Student: The target is CRISPR-associated protein Csx3 from Planktothrix sp., perhaps just one domain of it, and the binder is a nanobody.
Target sequence: KMEVKVTVNGSITLLEIMKDGKAVNPQNPVSHEELAEMLNDLDISGGELVFLSGMPAWAISALALRVKNLFSAVAQYDPRIGGTGGCLVIHSTNPKYKVGQILPLA
Starting binder sequence: QVQLVESGGGLVQAGGSLRLSCAASRSVDGILSMGWYRQAPGKQRELVADIGIFGRTRYADSVKGRFTIARDNAKNTAYLQMNSLKPEDTAVYYCNAVILEGGPENLWGQGTQVTVSS

A model of the two together, with the target as the first chain:
């Protein structure tokens, strides 16, 4: 079952796409048919900043659209940004965070 | 002002263990990463281990299998368990954190001496 793990760290909400309680991987990939249920089952109230993590790309894109109006800023995790990983701000109505800004994770 | 409060260093015999702790002094918008760097006399500061907000860890090759980093997000604290210590691990260990307080900030602790006797 494809689902979203929700964690909070201060003002940051973390959304991680999971399959059967584990990170999605090539040996147990998700089906596009699971997408609607994943998005419908997500129960979050929003906040200031959300970080999105997971695969595949179409699921991350759908998750971003699902939550963009619930958070004042949305950033996507990429482990290769800056060589050590970072979250790239992809959407923002909050002057603290600008689209294209990297929030470094190291 | 946010400060990193460090503890756990000292003198230990080779083969022994120490556990370092590092905590943010108050709540912040978020803690993007926490970790340790170390610096021995005459050497450049080097990454020992860090752990990001998603739980992803990095380790220097010289410590893999011997050191373990973990974080407790409820306490804004990271822990470095150092096992099978060698004299080569002797250094000042600096806690480092990338926090979010408005924008991202890089913070450093004062450093903790770890001395491993042979």
């Amino acid at each position: 079952k494809m689902e979203v793990k929700v964690t909070v760290n201060g003002s940051i909400t973390l959304l991680e796409i999971m399959k059967d309680g584990k990170a999605v991987n090539p040996q147990n990939p998700v089906s596009h048919e699971e997408l609607a249920e994943m998005l419908n089952d997500l129960d979050i109230s929003g906040g200031e900043l959300v970080f999105l993590s997971g695969m595949p790309a179409w699921a991350i894109s759908a998750l971003a659209l699902r939550v963009k109006n619930l958070f004042s800023a949305v950033a996507q995790y990429d482990p290769r940004i800056g060589g050590t990983g970072g979250c790239l701000v992809i959407h923002s109505t909050n002057p603290k965070y600008k689209v294209g800004q990297i929030l470094p994770l190291a | 002002q946010v400060q990193l409060v460090e503890s756990g260093g000292g003198l230990v015999q080779a083969g022994g263990s120490l556990r370092l702790s590092c905590a943010a002094s108050r709540s912040v918008d978020g803690i993007l990463s926490m970790g340790w760097y170390r610096q021995a006399p005459g050497k450049q500061r080097e990454l020992v281990a860090d752990i990001g907000i998603f739980g992803r860890t990095r380790y220097a090759d010289s410590v893999k299998g011997r050191f373990t980093i973990a974080r407790d997000n409820a306490k804004n604290t990271a822990y470095l368990q150092m096992n099978s210590l060698k004299p080569e691990d002797t250094a000042v260990y600096y806690c480092n954190a990338v926090i979010l307080e408005g924008g991202p900030e890089n913070l450093w602790g004062q450093g903790t001496q770890v001395t491993v006797s042979s």
Where on the target does this binder sit?

Tutor: Across a mostly greasy patch with polar edges. Target strands supply N9, I12, L14, F51 and L103, while loops supply T84, K96, Y97, P104, L105 and A106. All three binder loops (CDRs) take part. Numbers count straight along each chain, not by an antibody scheme. The structures and the binding effects are both computed, not measured, and could be wrong.

Student: Start with F54L plus R56M, both in CDR2. Would that be an affinity-maturing change?

Tutor: No, it is predicted to erode affinity, by a large margin, so the starting binder stays the working design. There, the binder's F54 packs against target L14, E16, F51, S53, Y77 and L105, and its R56 hydrogen-bonds to target Y77. With both swaps, the model finds no placement it can trust, so the new contacts are unknown. Leucine is greasy but lacks an aromatic ring, which may matter on this patch, though R56M could share the blame.

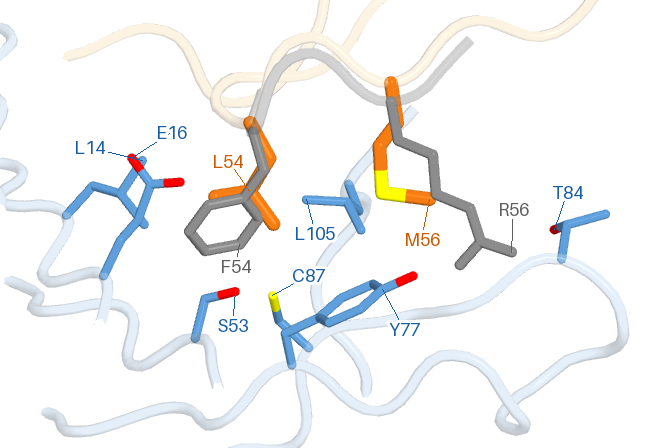
Close-up of F54L and R56M, with the old side chains gray, the new ones orange and target residues including L14, E16, S53, Y77 and L105 blue. The close-ups each come from a single predicted structure, whose polar contacts are dashed; some don't hold up in repeat predictions, and the text doesn't count them.

Student: Next, F54N with R58E, also in CDR2. What is the impact on binding strength?

Tutor: Predicted binding strength decreases, again by a lot, and the working design is unchanged. F54 has the broad packing just described, and the binder's R58 packs on target T84. The new pair leaves the modelled binding position unresolved. Asparagine is small and polar, so it probably replaces the phenylalanine's packing poorly. R58E also reverses a charge, and nothing here separates the two.

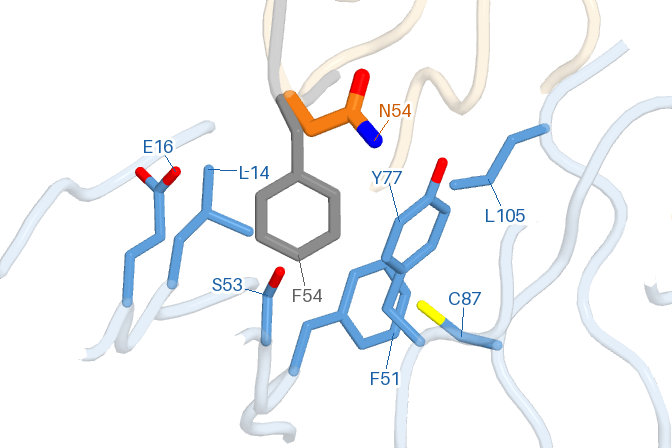
Close-up of F54N laid onto the earlier design's pose, with target L14, F51, Y77 and L105 among the residues drawn.

Student: Now S33R in CDR1 with R56N in CDR2. Where does this design stand relative to the working design?

Tutor: Behind it, by a plain margin in the predictions, so neither swap is kept. The binder's S33 only grazes target L105 and A106; arginine packs on both. But N56 has little more than a glancing touch on target Y77, where R56 makes a hydrogen bond. Elsewhere, binder R58 loses its packing on T84 and V98 loses A106. The arginine's extra bulk may disturb its surroundings, so its own gain doesn't pay.

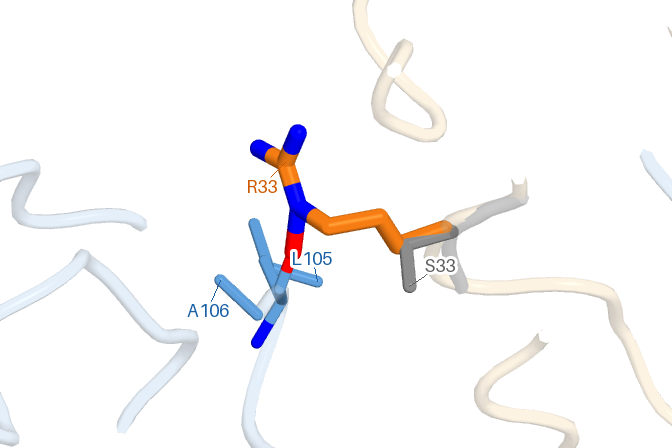
Close-up of S33R, with target L105 and A106.

Student: What about D29E and L32P, both in CDR1? Is the effect on affinity positive, negative or null?

Tutor: Negative, and strongly so by prediction; the working design stands. The binder's D29 has a salt bridge with target K96 and a backbone-to-backbone hydrogen bond with S11, though it also lies near the like-charged E48. E29 merely brushes G10 and S11. L32 packs on target F51, L103 and L105, while P32 packs on I12 and P104. The whole pose shifts, with contacts gained as well as lost, and they don't show which change is decisive.

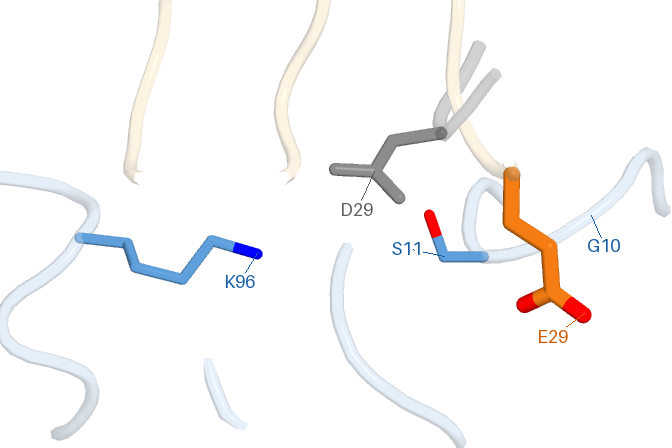
Close-up of D29E, with target G10, S11 and K96.

Student: Take I53Y in CDR2 with G102D in CDR3. Does this pair mature affinity?

Tutor: Yes, it is predicted to mature affinity by a plain margin, and both swaps carry forward into the working design. I53 packs on target N9, I12, L14, F51 and L105. Y53 packs only on N9 and I12, but its side chain adds a hydrogen bond to the backbone of N9. D102 touches K96 only lightly, much as G102 does with K96 and Y97. The pose shifts: binder L32 and S33 now pack on target P104 and F54 reaches T7, while D29 loses its contacts with S11, E48 and K96. A side chain that both packs and hydrogen-bonds plausibly suits the edge near N9, but the two swaps' shares are unknown.

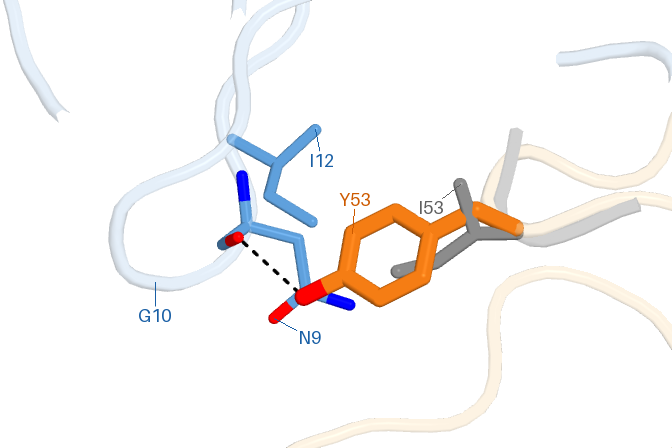
Close-up of I53Y, the old binder laid onto the new pose, with target N9, G10 and I12.

Student: From there, Y53D and R56P, both in CDR2. How does predicted binding strength respond?

Tutor: It decreases sharply, so Y53 and R56 stay. In the working design, R56 now has a salt bridge with target E16, a hydrogen bond to S53, and both packing and a backbone-to-backbone hydrogen bond with A106. The double swap yields no dependable model of the interface. Aspartate is small and charged, so it is likely a poor stand-in for Y53's packing on N9 and I12. R56P also removes the arginine's charge, so the damage can't be assigned to one swap.

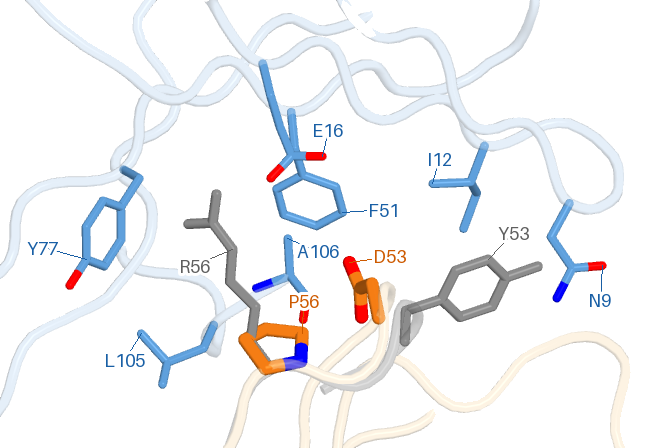
Close-up of Y53D and R56P laid onto the earlier design's pose, with target N9, I12, E16 and A106 among the residues drawn.

Student: How about F54W in CDR2 and D102E in CDR3? Ahead of the working design or behind?

Tutor: Far behind, in the predictions, and neither is adopted. F54 now packs on target T7, V8, N9, I12, T13, L14 and A106, a wide set of neighbors. Tryptophan keeps the aromatic character but is larger, which may be too much for a closely surrounded position. The interface can't be modelled with confidence, so that remains a guess. D102E keeps the charge at a site that only grazes K96, yet its effect isn't isolated.

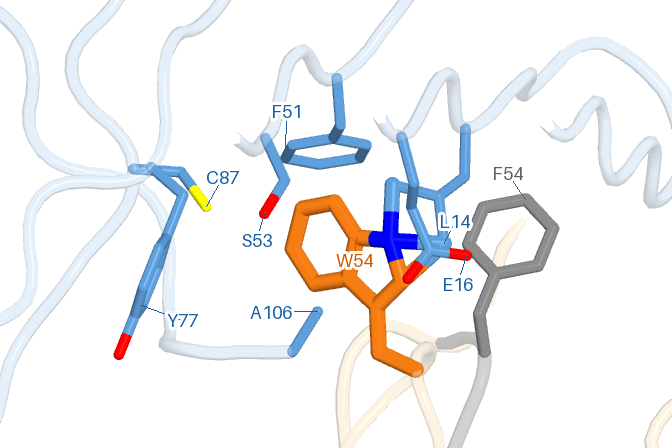
Close-up of F54W, with target L14, F51, Y77 and A106 among the residues drawn.

Student: Now G30T in CDR1 with L100D in CDR3. Positive, negative or null for affinity?

Tutor: Positive, by a plain predicted margin, and both swaps join the working design. L100 packs on target Y97. D100 keeps that packing and adds a hydrogen bond to Y97 and a salt bridge with K96. G30 has no lasting contact, and T30 only skims I12. Binder residues 53, 54 and 55 also gain backbone-to-backbone hydrogen bonds with target A106. Placing a negative charge beside the positive K96 is a likely reason for the gain, though G30T comes along with it.

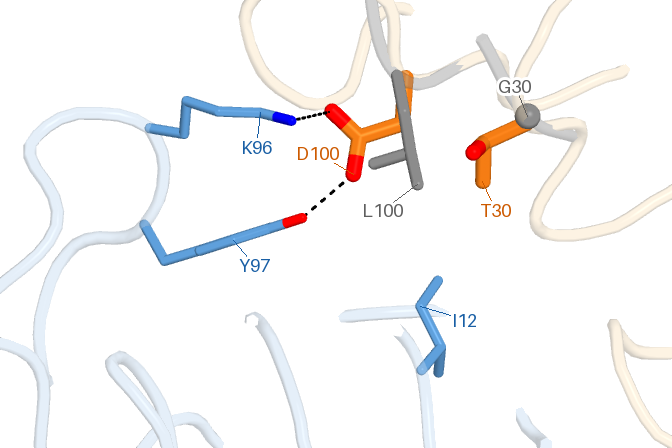
Close-up of G30T and L100D, with target I12, K96 and Y97.

Student: Try R56I in CDR2 with P104S in CDR3. Does it mature affinity?

Tutor: No, it is predicted to erode affinity heavily, so R56 and P104 remain. R56 at this stage hydrogen-bonds to target S53 and packs on Y77 and L105; I56 packs on L105 and A106. The binder's P104 packs on target Y97 and L103, whereas S104 hydrogen-bonds to Q101 instead. Binder residues 53 and 55 lose their backbone hydrogen bonds to A106, and D100 comes near the like-charged E48. Serine's smaller, polar side chain may cost useful packing, but the pair doesn't say which swap hurts more.

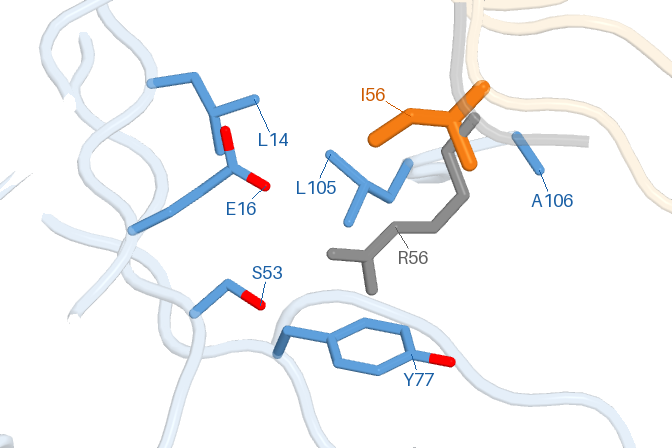
Close-up of R56I, with target L14, S53, Y77, L105 and A106 among the residues drawn.

Student: And G52L in CDR2 with V98F in CDR3? What happens to binding strength?

Tutor: It is predicted to decrease greatly, and the working design keeps G52 and V98. L52 packs on target L105 and A106, which G52 only skims. F98 packs on L103 as well as P104, where V98 has P104 alone. Against those gains, residues 53 and 55 lose their backbone hydrogen bonds to A106, and R56 loses its packing on Y77. Perhaps the added bulk costs the neighbors more than it earns.

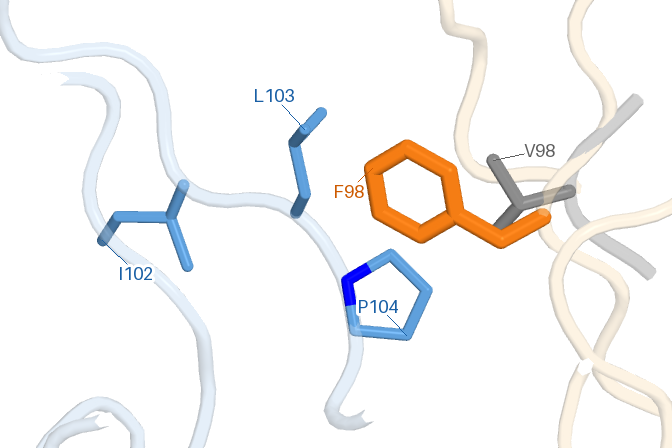
Close-up of V98F, with target I102, L103 and P104.

Student: Consider Y53I with R56I, both in CDR2. Where does that stand against the working design?

Tutor: Ahead, by a plain predicted margin, so both isoleucines carry forward. Y53 packs on target N9 and I12 and its side chain hydrogen-bonds to N9's backbone; I53 packs on N9 and hydrogen-bonds to it through its own backbone. I56 gives up R56's contacts with S53 and Y77 but keeps L105. Binder S33 gains a hydrogen bond to A106's backbone, D50 packs on A106, and F54 adds F51, though residues 53, 54 and 55 lose backbone hydrogen bonds to A106. A greasy side chain plausibly suits L105. R56I also appears in the losing pair with P104S, so its value may depend on its partners.

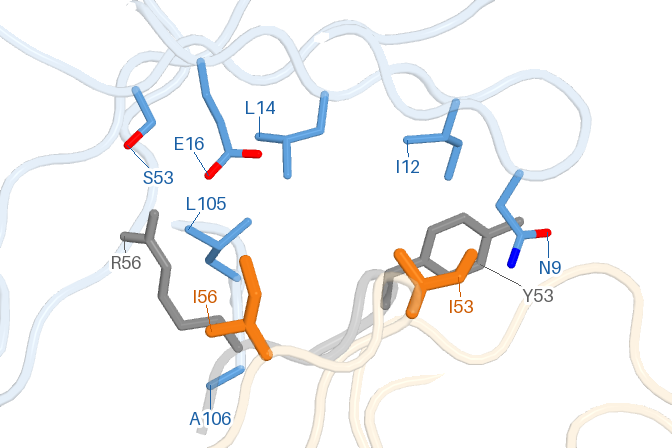
Close-up of Y53I and R56I, with target N9, I12, S53, L105 and A106 among the residues drawn.

Student: Then I51Q in CDR2 and P104S in CDR3. Is the effect positive, negative or null?

Tutor: Negative, by a plain predicted margin, so I51 and P104 stay. Position 51 only skims target A106 with either residue. S104 again trades packing on Y97 and L103 for a hydrogen bond to Q101, and D100 again comes near E48. I53 does gain packing on I12. Lost packing at 104 is a reasonable suspect, though I51Q isn't ruled out.

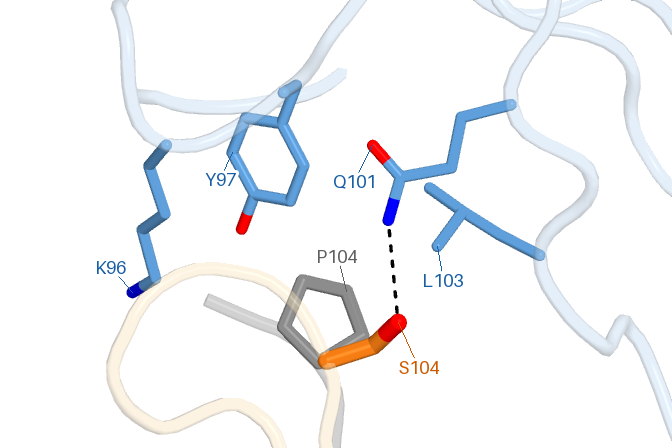
Close-up of P104S, with target K96, Y97, Q101 and L103.

Student: What of F54Y with I56V, both in CDR2? An affinity-maturing change?

Tutor: No, the prediction is a large erosion of affinity, and the working design is unchanged. F54 packs on target T7, V8, N9, I12, T13, L14 and F51, and I56 on L105. The swapped version has no reliable modelled pose. Tyrosine is close to phenylalanine but adds a polar group, which may sit badly among so many greasy neighbors. Valine is slightly smaller than isoleucine, and its share is unclear.

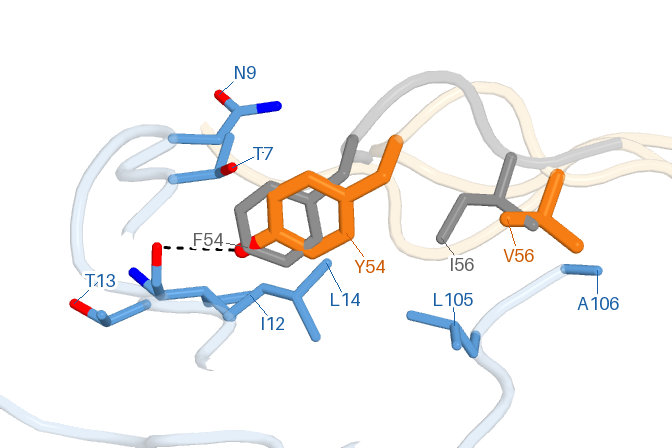
Close-up of F54Y and I56V, with target T7, I12, L14 and L105 among the residues drawn.

Student: Suppose F54Y is paired with D102L in CDR3 instead. What is the impact on binding strength?

Tutor: Another large predicted decrease, so F54 and D102 stay. F54's packing is as before, D102 lightly touches K96, and the model again can't settle how the variant binds. F54Y is common to both failing pairs, which raises suspicion of its added polarity. D102L also removes a negative charge near K96, so this isn't a clean test.

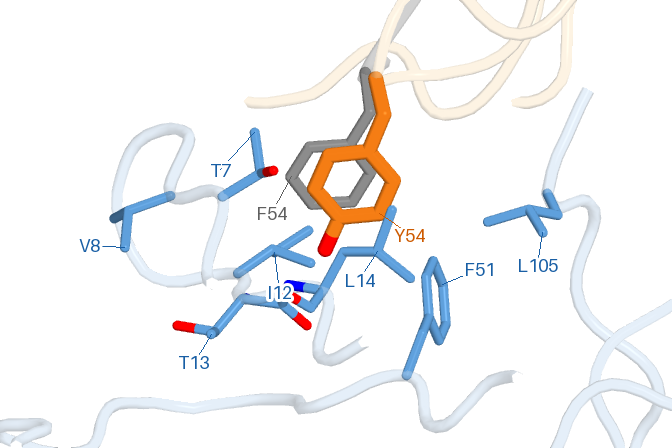
Close-up of F54Y laid onto the earlier design's pose, with target T7, I12, L14, F51 and L105 among the residues drawn.

Student: Now D50M and F54D, both in CDR2. Ahead or behind?

Tutor: Far behind the working design by prediction, and neither swap is kept. D50 packs on target A106, and F54 covers its wide patch from T7 to F51. No believable pose emerges for the pair. Aspartate is small and charged, so it probably can't replace phenylalanine's greasy packing. What D50M does alone remains unknown.

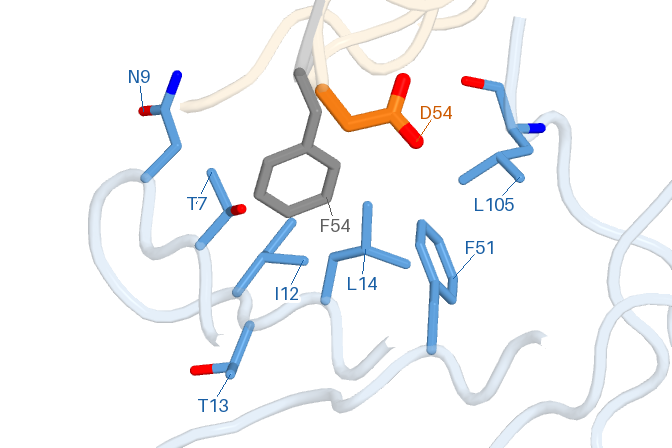
Close-up of F54D laid onto the earlier design's pose, with target T7, I12, L14, F51 and L105 among the residues drawn.

Student: S33R returns, now with R58F in CDR2. Positive, negative or null?

Tutor: Negative, with a large predicted loss, so S33 and R58 stay. S33 packs on target P104 and hydrogen-bonds to A106's backbone; R33 packs on P104 and L105 and hydrogen-bonds to L105's backbone. R58 hydrogen-bonds to T84 and its backbone, and packs on T84 and A106. F58 keeps only the packing on T84, as its side chain can't hydrogen-bond that way. That loss is a likely contributor, despite new contacts to A106 from F54 and I56.

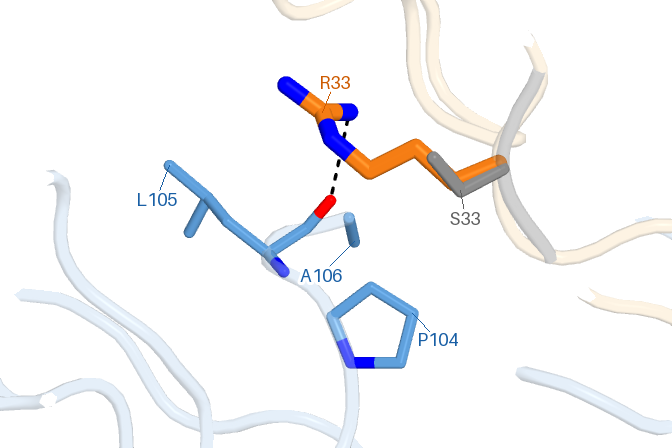
Close-up of S33R, with target P104, L105 and A106.

Student: How about two tryptophans in CDR2, I51W and I56W? Do they mature affinity?

Tutor: No, they are predicted to erode it by a plain margin, and both isoleucines remain. W56 packs on target L14, S53, Y77, L105 and A106, far more than I56's L105. W51 loses even I51's light touch on A106. Meanwhile S33 loses its hydrogen bond to A106's backbone, and I53 its backbone hydrogen bond to N9. The large rings may displace better-placed neighbors, so wider contact doesn't guarantee stronger predicted binding.

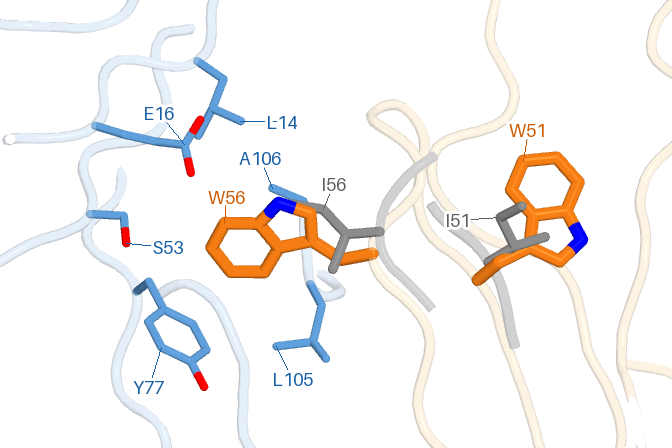
Close-up of I51W and I56W, with target L14, S53, Y77, L105 and A106 among the residues drawn.

Student: And D50F with G52R, again in CDR2? How does binding strength change?

Tutor: It is predicted to decrease greatly, so D50 and G52 stay. F50 packs on target T84 instead of A106. R52 hydrogen-bonds to G85's backbone and packs on P104, where G52 only grazes L105 and A106. In exchange, S33 loses its hydrogen bond to A106's backbone, I56 its packing on L105, and R58 one of its hydrogen bonds to T84. Both replacements are much bulkier, which may explain the disruption.

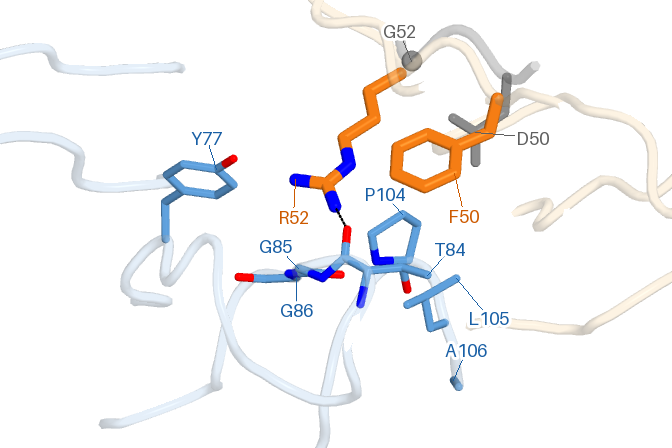
Close-up of D50F and G52R, with target T84, G85, P104, L105 and A106 among the residues drawn.

Student: So which design is best overall, and how does it differ from the start?

Tutor: The one holding Y53I and R56I is the overall best, predicted to bind far better than the start. Its net changes are G30T, R56I, L100D and G102D, since position 53 is isoleucine again.
Final binder sequence: QVQLVESGGGLVQAGGSLRLSCAASRSVDTILSMGWYRQAPGKQRELVADIGIFGITRYADSVKGRFTIARDNAKNTAYLQMNSLKPEDTAVYYCNAVIDEDGPENLWGQGTQVTVSS

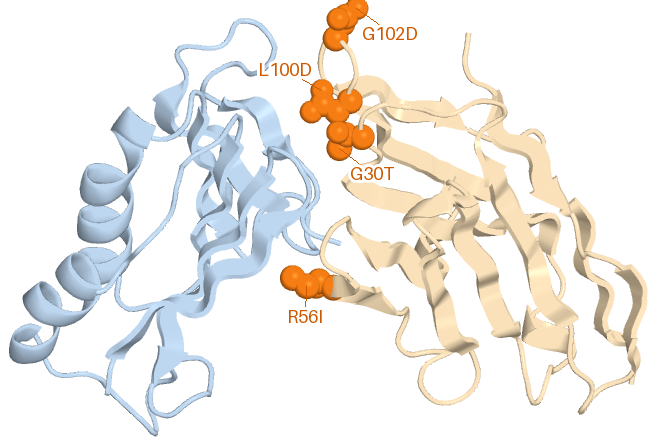
The whole final complex, with the target pale blue, the binder pale orange and the side chains that differ from the start shown as orange spheres.

Student: What does this target want from a binder?

Tutor: The predictions favor phenylalanine at binder position 54, spread over target T7 to L14 and F51. Leucine, asparagine, tryptophan, tyrosine and aspartate all appear there in heavily losing pairs, though never alone. Position 53, beside N9, accepts isoleucine or tyrosine, while aspartate appears only in a losing pair. At 56, near L105, isoleucine works in the best design, but its record is mixed and bigger tryptophan brings no gain.

In CDR3, an acidic residue at 100 suits K96 and Y97, and aspartate at 102 is a reasonable companion with a less certain role. Proline at 104 looks worth keeping for its packing on Y97 and L103, since serine loses in both pairs that carry it.

Around these, the predictions favor keeping S33 and D50 near A106, R58 on T84, and G52 small. Avoid bulky replacements there that win a contact of their own while neighbors lose theirs. Most of these swaps are tested in pairs, so treat each position's lesson as a lead to test singly.